Student: Which surface of the bacterial addiction module toxin RelE does this minibinder cover?

The target is: MSDLVEVCVGKTFRVFMTKGVAKRFDKTDAKERARCRAWMMRFAEDGHELLDDTKLKNEGHFSTGDKAGTKVAVWAFKAWQLRVYGGVVPGNIFVCTEIDDSKKQNSADRDLLKAAAKKLAPYL

The starting binder is: GLEQAVLEDIDDDDLRELRAFDPASLRLYERFLRRNQGFFDYLQRWRERVRGGGRRARRAVARAMEAFATSLLLQFHDILNFHRRRQRARAAQ

Predicted starting complex, target first:
Amino acid sequence: MSDLVEVCVGKTFRVFMTKGVAKRFDKTDAKERARCRAWMMRFAEDGHELLDDTKLKNEGHFSTGDKAGTKVAVWAFKAWQLRVYGGVVPGNIFVCTEIDDSKKQNSADRDLLKAAAKKLAPYL
Amino acid sequence: GLEQAVLEDIDDDDLRELRAFDPASLRLYERFLRRNQGFFDYLQRWRERVRGGGRRARRAVARAMEAFATSLLLQFHDILNFHRRRQRARAAQ
Repeated sequence: MSDLVEVCVGKTFRVFMTKGVAKRFDKTDAKERARCRAWMMRFAEDGHELLDDTKLKNEGHFSTGDKAGTKVAVWAFKAWQLRVYGGVVPGNIFVCTEIDDSKKQNSADRDLLKAAAKKLAPYL
Repeated sequence: GLEQAVLEDIDDDDLRELRAFDPASLRLYERFLRRNQGFFDYLQRWRERVRGGGRRARRAVARAMEAFATSLLLQFHDILNFHRRRQRARAAQ
């Protein structure tokens, strides 16, 4: 938890970012950041039920890189070209572990999704 | 102004959905945005006052503008989701 920055707290979840993601998030476009933060706050309060795929999307399951073959769902918070990737870990916590502030092509997303899942491993 | 800036940032599909199902609530939200024009103008003047100043002051106003934008988007989304929940409840009957 000391490597994590708390973004928001709601009735259902707490949302954190790794320090690297938080640093990059602070340098993104202000309008995209504000919109993405709104969806994180909605998720923290009510979970994913009130967020459609244009705002928060389940991108599928990816390996965490452990020897047991553990897979985790990777979700993307979305605001125009900004994507913040992460997943739910024990304790009703969402950890944002990757960020893409220049999304233009689908192929780059898969590498980031894999990286996001691997970076979730310490928090499982 | 504020109204135009916020409505341009809301998804067209979401605006269309709310307009179709509860145009009165959309009109009230638009009026609320117009009422907040003064506060938006205050934040813009604050941003201009600190433009040549220190980093700490510039960050403080940027955070305030972000929090304001975030709250306006969440308020719209609350209205839309209230009606989405009502539609689901009616369909289940």

Tutor: It covers a target helix bearing K31, R33, A34, R35, A38, W39 and R42, plus loop residues including L50, K55 and W80. The binder's fourth helix supplies most contacts, helped by its residues 9 to 14. Every structure and outcome here is a computed view of the interface, not a laboratory measurement.

Student: Taking the start as the current lead, which direction does binding move with the binder substitution L73R?

Tutor: Sharply downward, in the prediction. The leucine, on the fourth helix, rests against target R35, while the variant has no reliable pose. An arginine there may be repelled by R35.

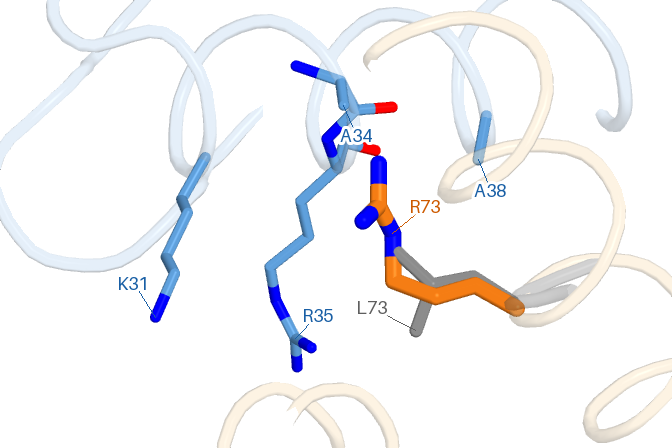
L73R overlaid on the earlier pose, with the old side chain gray, the new one orange and target K31, A34, R35 and A38 blue. In every panel, a dashed line is a polar contact in that particular model; the text goes by what most predictions agree on, which may be fewer bonds.

Student: Is binding lower or higher after D9T/L73G?

Tutor: Much lower, as modelled. Binder D9, on the first helix, touches target K31 and W80, and glycine removes the side chain that meets target R35. The variant cannot be placed with confidence, and neither substitution can be blamed alone.

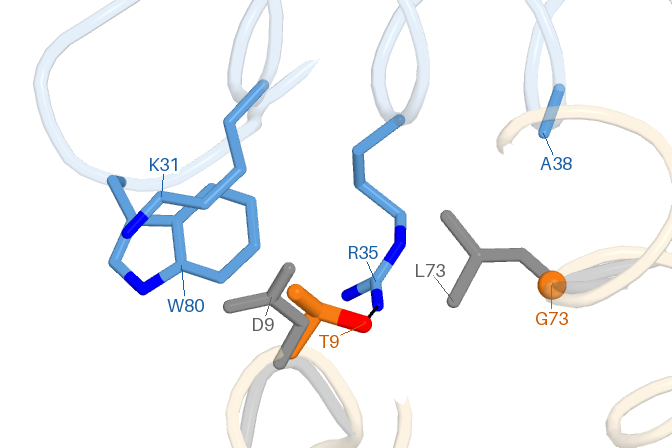
D9T/L73G with target K31, R35, A38 and W80.

Student: How does H77D bind compared with the current lead?

Tutor: More tightly, by prediction, so it becomes the current lead. The fourth-helix histidine hydrogen-bonds to target R42 and the L50 backbone. Aspartate stays against target W39 and forms salt bridges with R42 and K55, apparently outweighing the bridges that binder D11 loses.

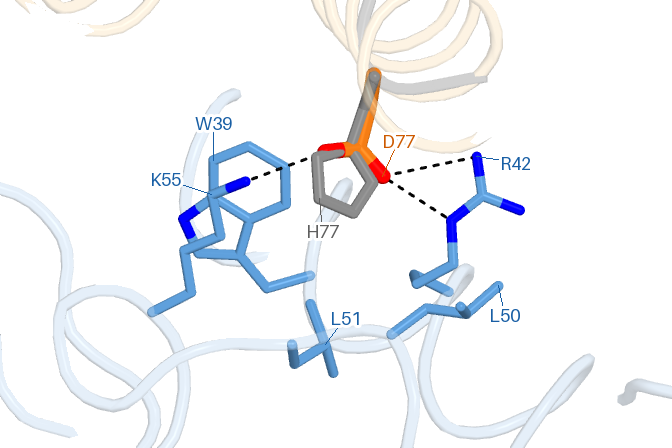
H77D with target W39, R42, L50 and K55.

Student: Which way does binding move with E66D/D78P?

Tutor: Steeply downward, the model suggests, leaving no dependable pose. Binder E66 and D78 pair with target R33 and R42, respectively. A shorter acid may not reach, and proline removes a charge and may distort the fourth helix.

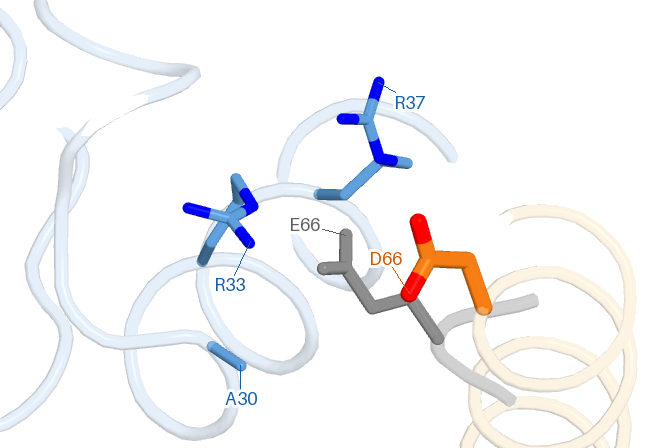
E66D overlaid on the earlier pose, with target A30, R33 and R37.

Student: Is binding lower or higher after D77K?

Tutor: It is predicted to be far lower. The variant's placement is uncertain, but the aspartate's partners, target R42 and K55, are both positive and would probably repel lysine.

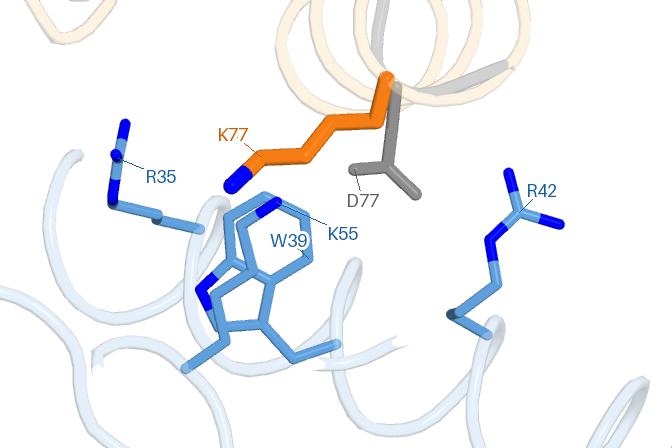
D77K overlaid on the earlier pose, with target W39, R42 and K55.

Student: Describe how L73I binds compared with the current lead.

Tutor: Much more tightly in the prediction, and it takes over as the current lead. Where leucine meets only target R35, isoleucine nestles against A34, R35, A38 and W39. Branching nearer the backbone seems to suit this largely nonpolar patch, even though binder R84 loses its salt bridge to target D52.

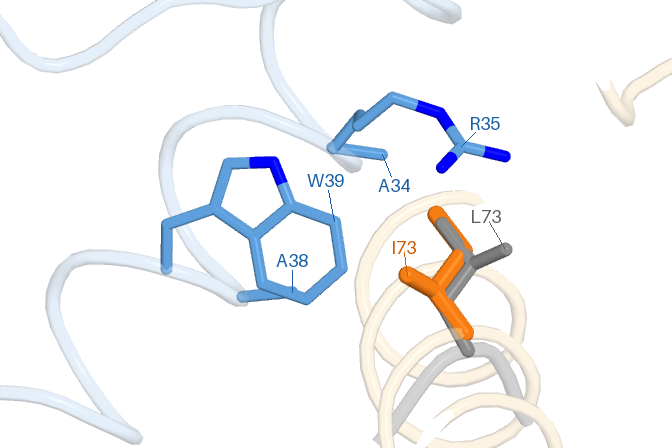
L73I with target A34, R35, A38 and W39.

Student: Where does binding go with T70G/D77I?

Tutor: Far downward, as computed, and no trustworthy pose emerges. Binder T70 hydrogen-bonds to the backbone of target A34, and D77 bridges to target R42 and K55. Neither replacement offers those side-chain interactions, so either could matter.

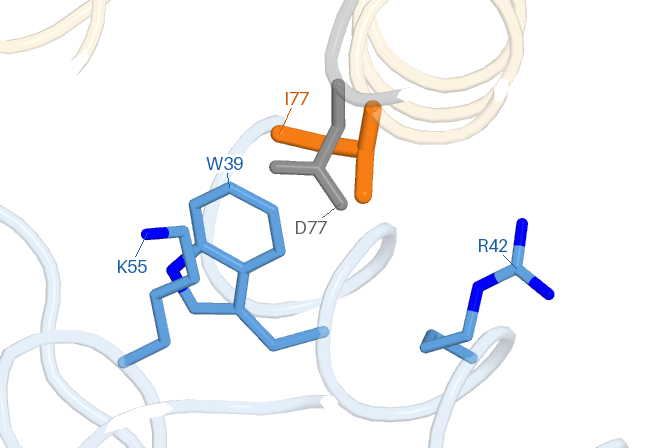
D77I with target W39, R42 and K55.

Student: Does I10D/E66R leave binding lower or higher?

Tutor: Much lower, by prediction. Binder I10, in a loop, only grazes target W80, and aspartate finds no lasting partner. Arginine at 66 trades a salt bridge with target R33 for a glancing contact between like charges, a plausible cause that this pair does not isolate.

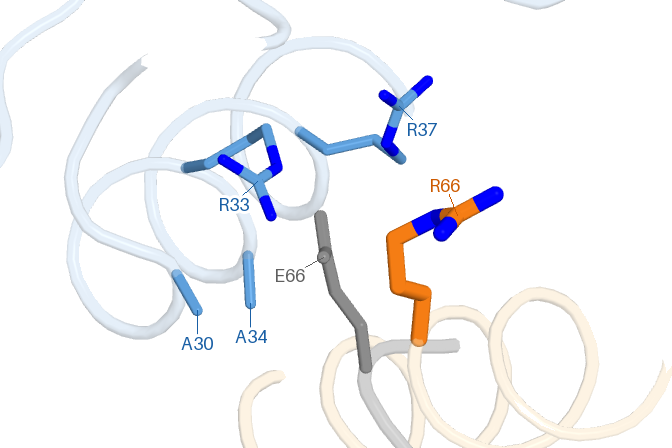
E66R with target A30, R33, A34 and R37.

Student: How does D77N/D78S compare with the current lead?

Tutor: It is expected to bind far more weakly, and its position is unresolved. Both binder aspartates pair with target R42, and D77 also with K55. Neutralizing them together probably leaves that basic patch poorly matched.

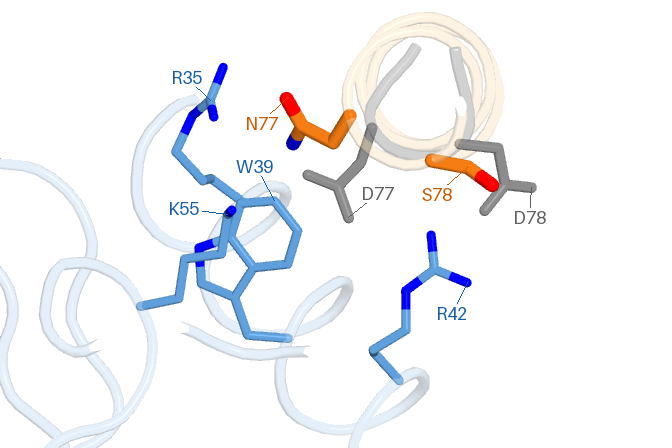
D77N/D78S overlaid on the earlier pose, with target W39, R42 and K55.

Student: Which direction does binding take with I10E/D11F?

Tutor: Downward, in the model. Glutamate gains a salt bridge with target R35, but phenylalanine loses the contact that binder D11 makes with target W80. The new charge pair apparently cannot offset the other changes in this loop.

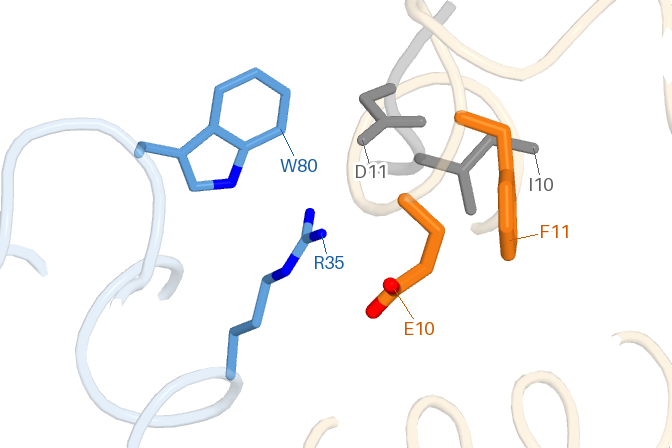
I10E/D11F with target R35 and W80.

Student: Is binding lower or higher after D77H?

Tutor: Neither; the prediction is essentially unchanged, and the current lead keeps D77. Histidine exchanges the salt bridges for broader packing and hydrogen bonds to target R42 and the L50 backbone. Aspartate's earlier advantage may depend on its neighbours, since binder position 73 is now isoleucine.

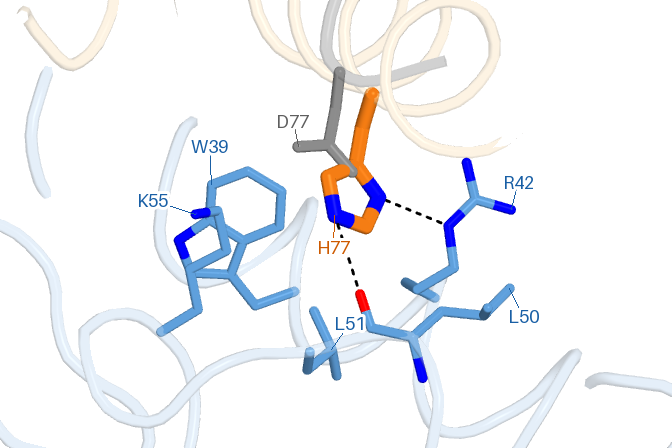
D77H with target W39, R42, L50 and K55.

Student: Describe how L28M binds relative to the current lead.

Tutor: About equally, as modelled, so it is not kept. Neither side chain at this third-helix position makes sustained contact with the target.

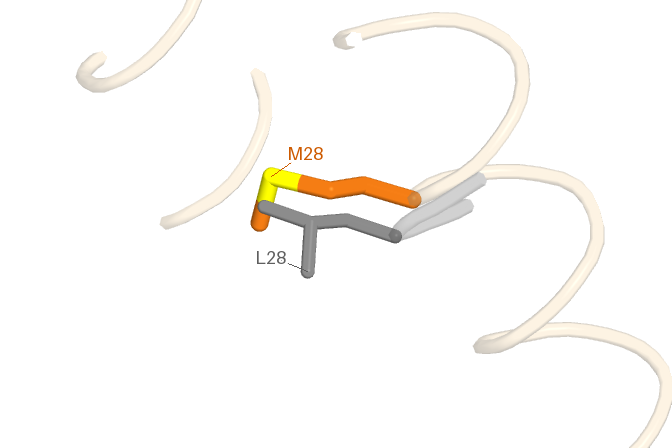
L28M, with no target residue near enough to draw.

Student: Which way does binding move with D9L/D77H?

Tutor: Upward, by prediction, making this the current lead. Leucine gives up a salt bridge to target K31 but still lies against it and keeps a backbone hydrogen bond to target R35. Histidine restores its hydrogen bonds, while binder D11 and D14 gain salt bridges to target R35 and K55, respectively. Since D77H alone is neutral, D9L probably contributes, by itself or together with histidine.

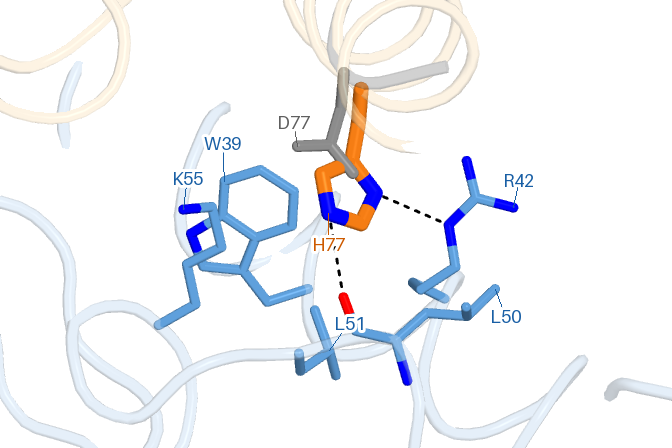
D77H with target W39, R42, L50 and K55.

Student: Is binding lower or higher with I73E?

Tutor: Far lower, as computed. Glutamate forms a salt bridge with target R35 but abandons A34, A38 and W39, and binder D11 loses its own bridge to R35. This site seems to need nonpolar fit more than charge.

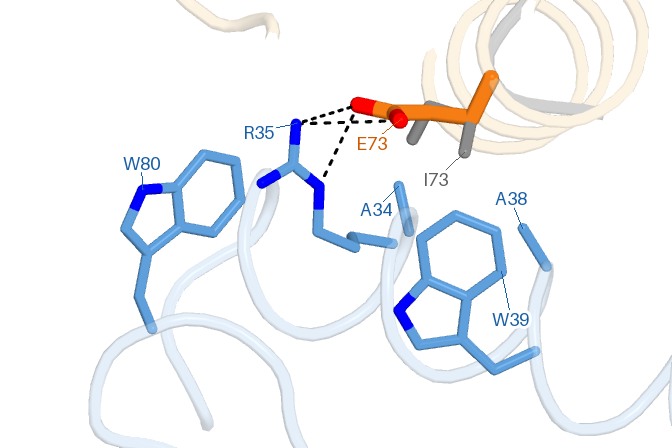
I73E with target A34, R35, A38 and W39.

Student: How does H77F bind next to the current lead?

Tutor: Much more weakly, in the prediction. Phenylalanine still touches target W39 and K55, but cannot make histidine's hydrogen bonds to R42 and the L50 backbone. A ring alone appears insufficient.

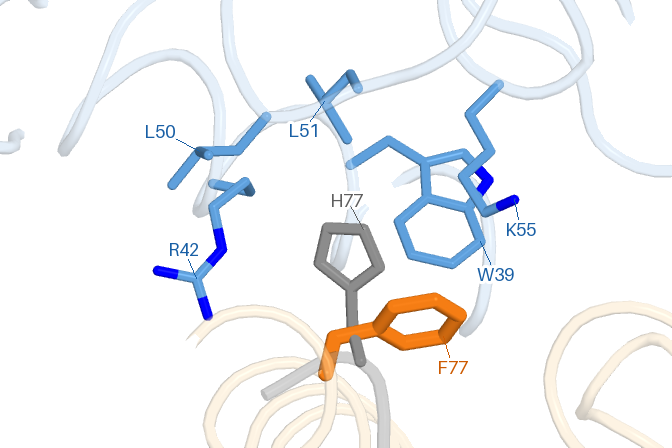
H77F with target W39, R42, L50 and K55.

Student: Where does binding move with L9A/D78F?

Tutor: Sharply downward, as modelled. Alanine retains the backbone hydrogen bond to target R35 but loses K31, and phenylalanine merely brushes target R42 where aspartate forms a salt bridge. Binder D11 also loses its hold on target R35 and W80. The two substitutions' effects cannot be separated.

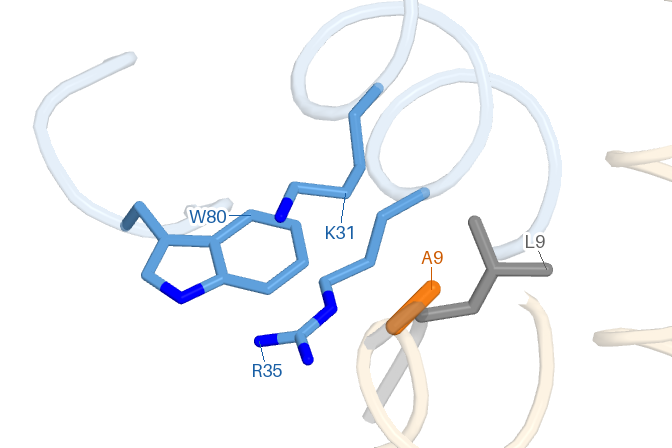
L9A with target K31, R35 and W80.

Student: Is binding lower or higher after I10D/D13H?

Tutor: Neither; it is predicted to stay about level, and the current lead stands. The new aspartate pairs with target R35, as does binder D12, while D11 loses that pairing, so the changes may cancel. On the second helix, histidine gives up only a faint contact with target T54.

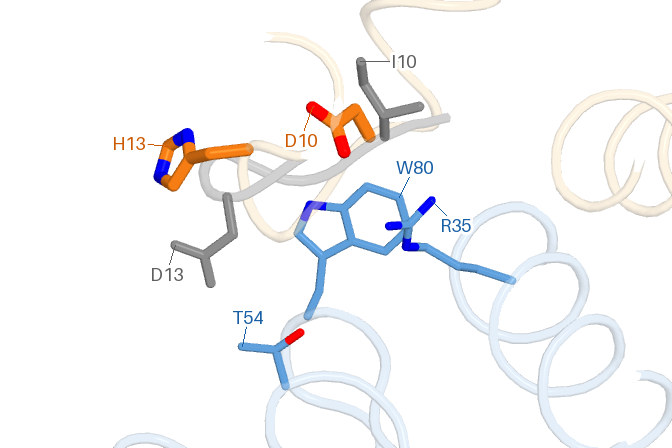
I10D/D13H with target R35, T54 and W80.

Student: Describe how N81I binds compared with the current lead.

Tutor: Much the same, by prediction, so it is not carried forward. Isoleucine, on the fourth helix, settles against target L50, which asparagine hardly reaches. The contacts do not explain why this brings no gain.

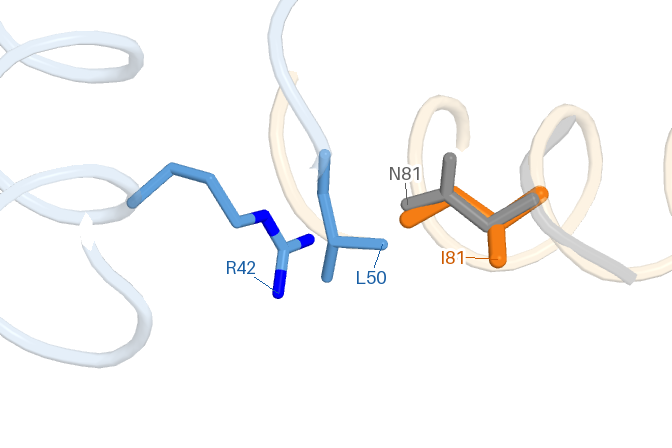
N81I with target R42 and L50.

Student: Which design ranks best overall?

Tutor: The one carrying D9L/L73I relative to the start, with histidine back at 77. It is predicted to bind far better than the start, with a confidently modelled interface.

Its sequence is: GLEQAVLELIDDDDLRELRAFDPASLRLYERFLRRNQGFFDYLQRWRERVRGGGRRARRAVARAMEAFATSLILQFHDILNFHRRRQRARAAQ

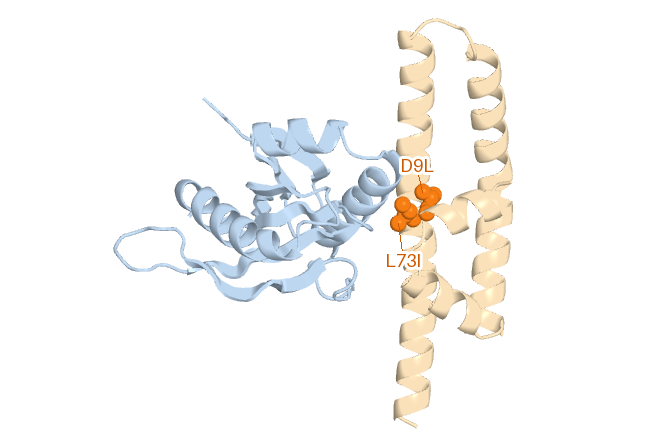
The final complex, with the target pale blue, the binder pale orange and the side chains changed by D9L/L73I as orange spheres.

Student: What does this target want from a binder?

Tutor: The predictions favor a fourth helix with a nonpolar centre flanked by acids. Isoleucine at binder position 73 gives the clearest gain, fitting target A34, R35, A38 and W39, with binder T70 and L74 packing alongside. Position 77 suits histidine or aspartate, which engage target R42 through a hydrogen bond or a salt bridge.

They also favor keeping binder E66 and D78 opposite target R33 and R42, leucine at 9 against target K31, and binder D11 near target R35 and W80, although that evidence comes from paired substitutions. They disfavor arginine or glutamate at 73, lysine or phenylalanine at 77, and the pairs that remove the acid at 78. On this basic surface, an added salt bridge is not expected to help if it costs well-fitted packing.